Scientist: The target is the Gag protein of Dreissena polymorpha: MDREVELGYLEVIDKLERRFGYRELPETARVTFSSARQGEEESVDNWAYRVLTLAGKAFRDLPEEYIMQESILRFCMGAKEIEAGEQVINQRPVSIEQAIEKLKWAIHTHWLMYGRPKVSAKGGM

The starting nanobody, numbered sequentially along its chain, is: QVQLAESGGGLVQPGGSLRLSCSASGGLFFLYTMGWYRQAPGKQRELVASIGRVIRGRTNYADSVKGRFTISRDNVEKRVYLEMNNLKPEDTAVYYCNAKKSSGNYWGQGTQVTVSS

This is the structural model for those sequences.
């Protein structure tokens, strides 16, 4: 299942749970969670949302603190910008909000250090 | 920060039903606990129902509405709903959508619900 199908999968599962009371088996949810990675066109915010949703399903009956710690780890480990994700883990974020902020900052800092890719001067927007 | 807009209020007869909707924009919707509050003339604003963040969508209801009202959220469309059934004159109030997290508390402008014969 590719990354585009994984995003559609999550939306389908959410709708089934809300409309029909469907509950995904924990083992399947944990595999989906542990293999999830940020998509090439997936924003940091959408990636965080997907991680939290998958973690909630994977660890449904566990304390919220556990779900959040697993989410922080998966969020960083699965980041499309691998080096930025590594930087954030090393900073030991204490919340998903902090992890999101730190990841965005690490990406921004990379652009400051090495410049944004320039588009052509003609219509380069 | 998040901006909230309510809709779905109106006039309804006792025993009737309404569905309130709240759309959210800006901010990280899925990180907020969402809720509906109401305020009748001369009374303090009171919690009607709340629903937890995306990882744990635990619902909570005021005793006066349990079994009649249902809160839900759609994290994809960034909406919160309040299904109100078996409405009573006592439910007449301005209903406010609320988004809350540890550092912030955000409100919509309210929608009027009137239950009268």
């Amino acid at each position: 299942m590719d990354r585009e199908v994984e995003l559609g999968y999550l939306e389908v599962i959410d709708k089934l749970e809300r409309r029909f009371g469907y509950r995904e088996l924990p083992e399947t949810a944990r595999v989906t969670f542990s293999s999830a990675r940020q998509g090439e066109e997936e924003s940091v915010d959408n990636w965080a949302y997907r991680v939290l949703t998958l973690a909630g399903k994977a660890f449904r009956d566990l304390p919220e603190e556990y779900i959040m710690q697993e989410s922080i780890l998966r969020f960083c480990m699965g980041a499309k910008e691998i080096e930025a994700g590594e930087q954030v883990i090393n900073q030991r974020p204490v919340s998903i909000e902090q992890a999101i902020e730190k990841l965005k900052w690490a990406i921004h800092t990379h652009w400051l250090m090495y410049g944004r890719p320039k588009v052509s001067a003609k219509g380069g927007m | 920060q998040v901006q909230l807009a309510e809709s779905g209020g109106g006039l309804v007869q006792p025993g009737g039903s309404l569905r309130l909707s709240c759309s959210a924009s800006g901010g990280l919707f899925f990180l907020y606990t969402m809720g509906w509050y109401r305020q009748a003339p001369g009374k303090q604003r009171e919690l009607v129902a709340s629903i937890g963040r995306v990882i744990r969508g635990r619902t909570n209801y005021a005793d006066s509405v349990k079994g009649r009202f249902t809160i839900s959220r759609d994290n994809v469309e960034k909406r919160v709903y309040l299904e109100m059934n078996n409405l009573k004159p006592e439910d007449t109030a301005v209903y406010y959508c609320n988004a809350k997290k540890s550092s912030g508390n955000y409100w919509g402008q309210g929608t009027q619900v009137t239950v009268s014969s």

Colleague: All structures and outcomes here come from computation, and none from experiment.

Scientist: What happens with F to S at position 30, in the binder's CDR1?

Colleague: F30 rests against the target's helical residues A48, Y49 and L52. The substitution is computed to be strongly unfavorable, and no reliable binding arrangement emerges. A small polar serine probably cannot cover this greasy patch, so the starting design stays.

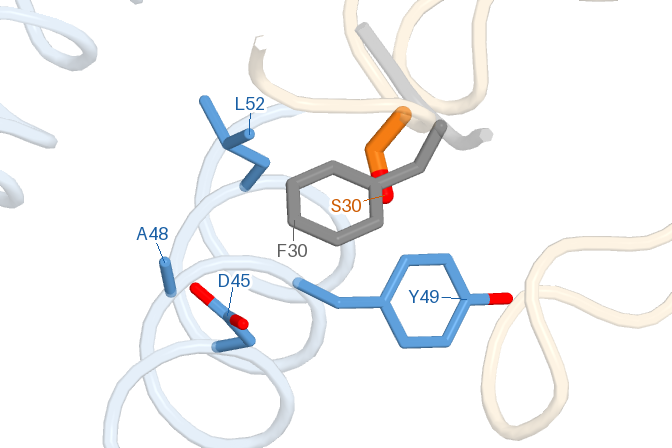
F to S at position 30 near target D45, A48, Y49 and L52, with the old side chain gray, the new one orange and target residues blue. Dashes in these pictures mark polar contacts in a single prediction; the discussion ignores those that don't recur across predictions.

Scientist: And L to V at position 28, in the same loop?

Colleague: L28 lies against target D45 and I100. This step is computed to be unfavorable and is dropped. The binder's placement becomes uncertain, perhaps because valine is too short to reach those residues.

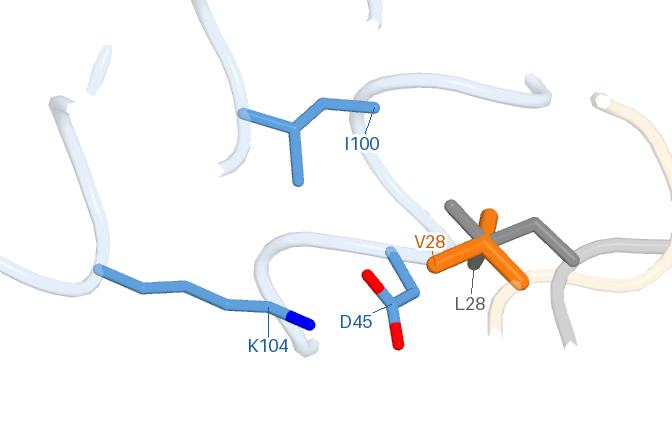
L to V at position 28, with target D45, I100 and K104.

Scientist: In CDR2, what about R to H at position 53 with I to R at position 55?

Colleague: R53 forms a salt bridge with target E64, while I55 nestles among target L52, E64, I67 and M68. Together they are computed to be very unfavorable, so neither is kept. There is no dependable model of the complex. Histidine may lose the salt bridge and arginine may put a charge on a hydrophobic surface, but their effects cannot be separated.

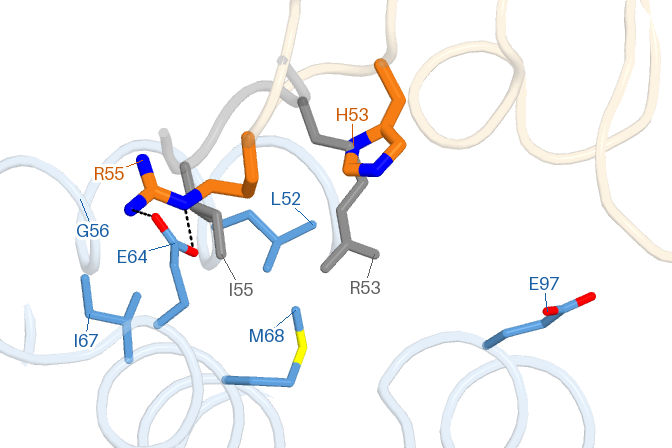
R to H at position 53 and I to R at position 55, with target L52, E64, I67 and M68.

Scientist: How does R to Y at position 56 fare?

Colleague: R56, also in CDR2, hydrogen bonds to the backbone of L62 in a target loop. Replacing it is computed to be unfavorable, and arginine stays. The docking is too uncertain to give new contacts, but tyrosine plausibly lacks arginine's flexible reach toward that backbone.

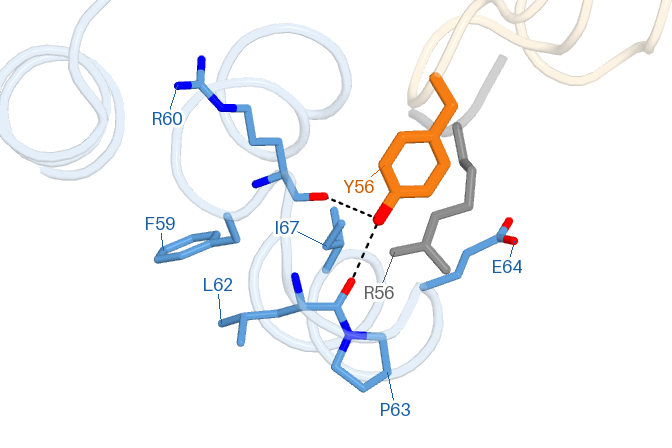
R to Y at position 56, with target R60, L62 and E64.

Scientist: Next is F to W at position 30, with N to S at position 105.

Colleague: F30 covers target A48, Y49 and L52, whereas N105 in CDR3 has no lasting target contact. The pair is computed to be favorable, and both enter the best design so far. W30 meets the same residues, and S105 also makes no consistent contact. The larger ring may cover the patch more fully, though neither substitution is tested alone.

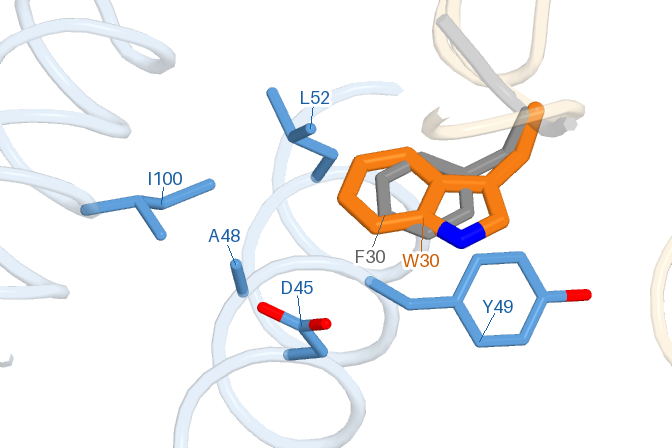
F to W at position 30, with target A48, Y49 and L52.

Scientist: What does L to F at position 28 do?

Colleague: In the best design so far, L28 only grazes target D45 and I100. Phenylalanine is computed to be favorable and is carried forward. It settles against both, and the binder's R53 gains contact with target M68. The longer, flat side chain seems to close a gap that leucine leaves.

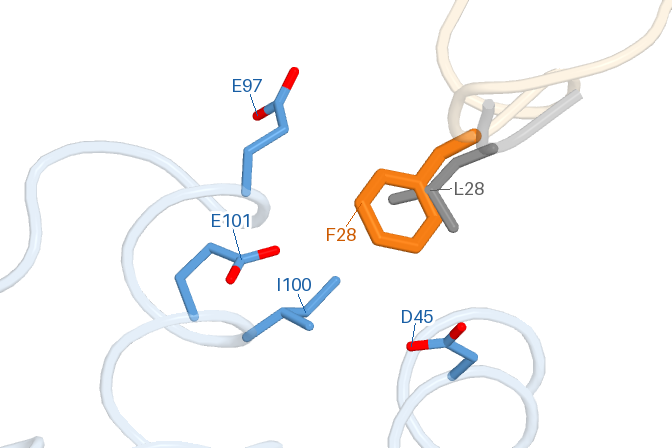
L to F at position 28, with target D45, E97 and I100.

Scientist: And F to I at position 28?

Colleague: Giving up the ring that lies on target D45 and I100 is computed to be highly unfavorable, so F28 remains. I28 merely brushes I100, and the binder's R53 loses target M68. As with valine, a short side chain branched near the backbone appears to fit poorly, despite being hydrophobic.

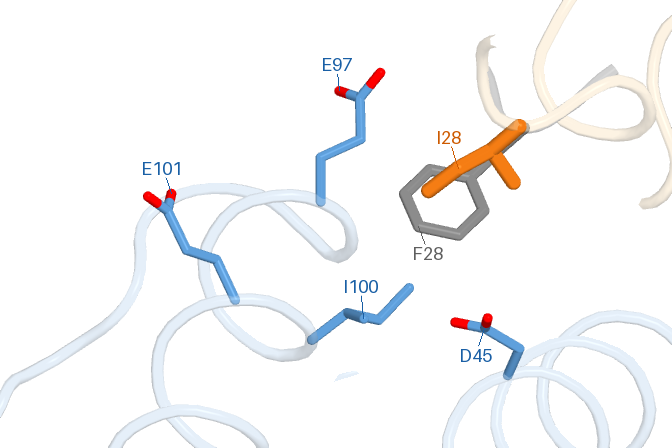
F to I at position 28, with target D45, E97 and I100.

Scientist: What about G to P at position 57?

Colleague: G57 in CDR2 makes no persistent contact with the target. The substitution is computed to be favorable and joins the best design so far. P57 makes none either, but its neighbor R56 now leans on target E64. Proline restricts the backbone, so it may hold the loop in a suitable shape.

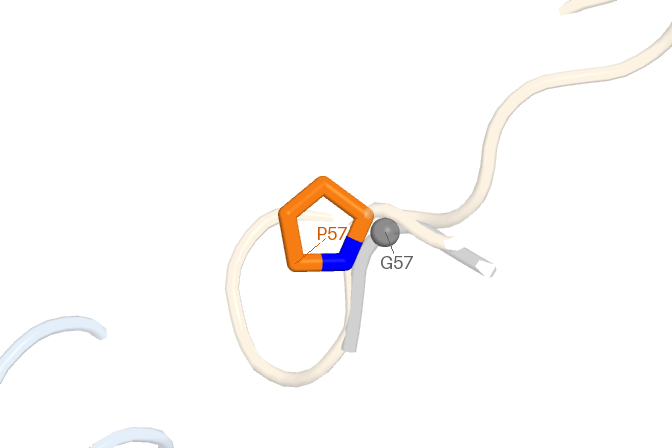
G to P at position 57, with no target residue close enough to be drawn.

Scientist: Back in CDR1, how does L to R at position 31 turn out?

Colleague: L31 sits against target I96 and E97. Arginine is computed to be strongly unfavorable and is discarded. It forms a salt bridge with E97 but loses I96, and the binder shifts. Its F29 picks up target Y49 and its W30 reaches I96, while F28 leaves D45 and I100, and R53 leaves M68. The new charge pair apparently cannot repay the disrupted packing.

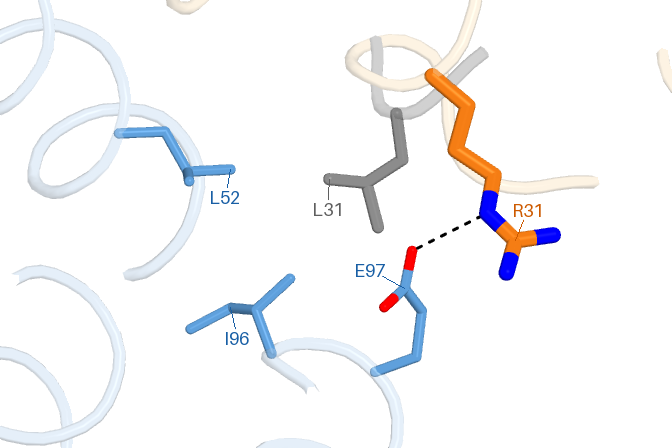
L to R at position 31, with target L52, I96 and E97.

Scientist: And W to G at position 30?

Colleague: W30 spans target A48, Y49 and L52. This step is computed to be very unfavorable, so tryptophan stays. The backbones of binder G30 and F29 hydrogen bond to Y49, but the ring's packing is gone. The binder's F28 also loses target D45, and its V54 loses Y49. Together with serine, this suggests that the site needs a large hydrophobic side chain.

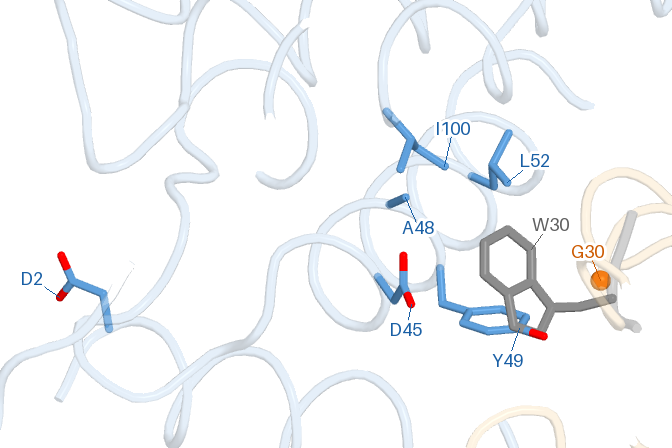
W to G at position 30, with target A48, Y49 and L52.

Scientist: What comes of F to I at position 28 with V to L at position 54?

Colleague: F28 contacts target D45 and I100, and V54 in CDR2 lies on target Y49, L52 and T53. The combination is computed to be highly unfavorable and is set aside. I28 meets E97 instead, L54 loses T53, and the binder's R53 loses M68. Isoleucine at 28 is already very costly alone, so this says little about leucine at 54.

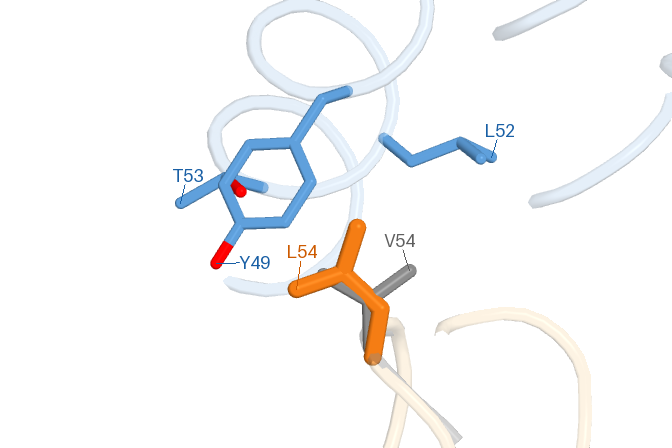
V to L at position 54, with target Y49, L52 and T53.

Scientist: And V to I at position 54 with R to L at position 56?

Colleague: V54 touches target Y49, L52 and T53. R56 now hydrogen bonds to the backbone of target R60 and L62, besides resting on E64. These substitutions are computed to be strongly unfavorable, and neither is retained. I54 keeps valine's partners, L56 keeps only E64, and the binder's R53 loses M68. The missing hydrogen bonds are a plausible cause, consistent with tyrosine at 56, though isoleucine may contribute.

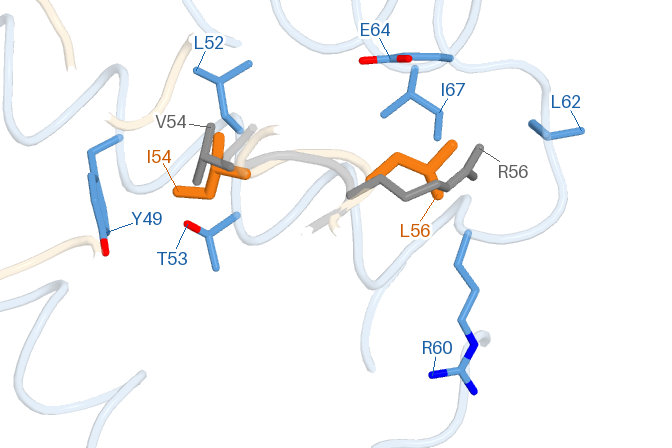
V to I at position 54 and R to L at position 56, with target Y49, L52, T53, R60, L62 and E64.

Scientist: What about F to L at position 28 with I to V at position 55?

Colleague: F28 rests on target D45 and I100, and I55 on target L52, E64, I67 and M68. The pair is computed to be unfavorable, leaving the best design so far unchanged. L28 makes only glancing contact, V55 keeps isoleucine's partners, and the binder's R56 no longer leans on E64. Undoing the earlier gain at 28 could explain this, so valine's own effect is unclear.

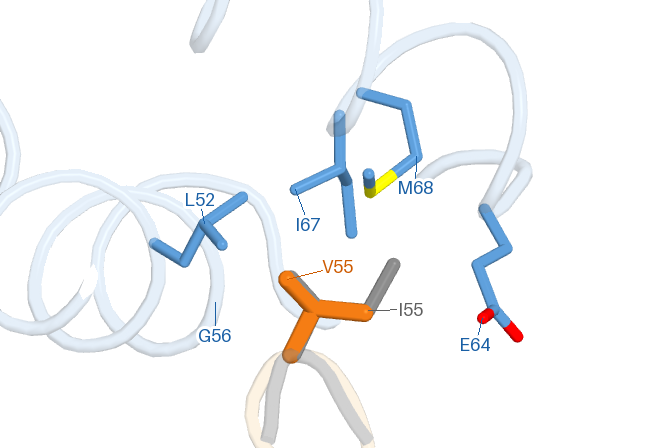
I to V at position 55, with target L52, E64, I67 and M68.

Scientist: How does V to K at position 54 do?

Colleague: V54 sits on the helix face formed by target Y49, L52 and T53. Lysine is computed to be very unfavorable and is not adopted. It keeps those partners and adds a hydrogen bond to Y49, so the contacts alone do not explain the result. Partly burying a charge may be the cost.

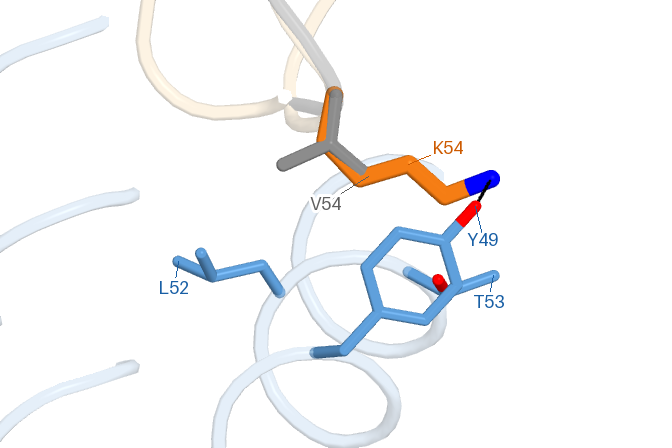
V to K at position 54, with target Y49, L52 and T53.

Scientist: And I to N at position 55?

Colleague: I55 tucks among target L52, E64, I67 and M68. This substitution is computed to be highly unfavorable, so isoleucine stays. N55 still touches L52 and I67 and hydrogen bonds to E64, but both it and the binder's R53 lose M68. A polar amide probably suits this mostly hydrophobic site poorly.

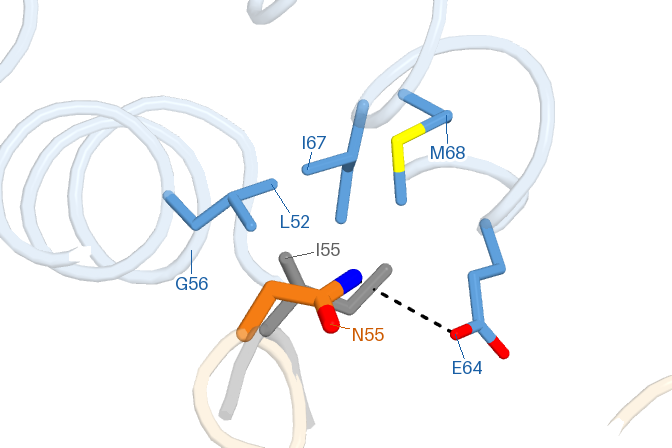
I to N at position 55, with target L52, E64, I67 and M68.

Scientist: Which design is best overall?

Colleague: The one carrying F28, W30, P57 and S105, which is computed to be far more favorable than the start and has a confidently modelled interface: QVQLAESGGGLVQPGGSLRLSCSASGGFFWLYTMGWYRQAPGKQRELVASIGRVIRPRTNYADSVKGRFTISRDNVEKRVYLEMNNLKPEDTAVYYCNAKKSSGSYWGQGTQVTVSS

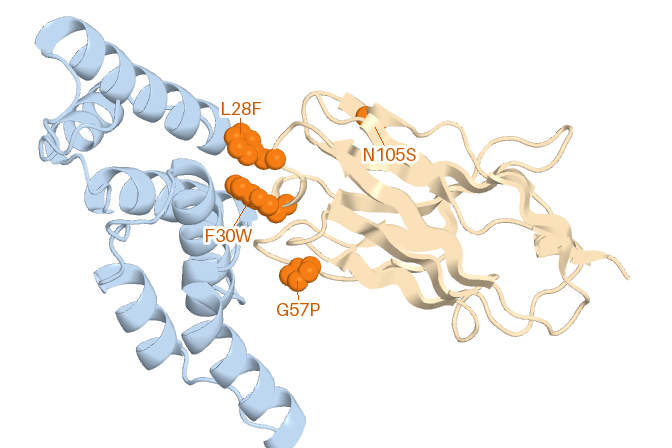
The final complex, with the target pale blue, the binder pale orange and side chains that differ from the start as orange spheres.

Scientist: What does this target want from a binder?

Colleague: In CDR1, the predictions favor aromatic rings at 28, against target D45 and I100, and at 30, over target A48, Y49 and L52. They also favor leucine over arginine at 31, beside target I96 and E97.

In CDR2, they favor compact hydrophobic residues, with V54 on target Y49, L52 and T53, and I55 among L52, I67 and M68. Flanking these, the binder's R53 pairs with target E64, its R56 reaches the backbone of target R60 and L62, and P57 may steady the loop. The binder's framework N75 touches target Y49 and its CDR3 K101 pairs with target E97, though neither is varied.

The predictions argue against shrinking the binder's 28 or 30, removing R56, or putting charged or polar side chains at 31, 54 or 55, even when they add a hydrogen bond or salt bridge.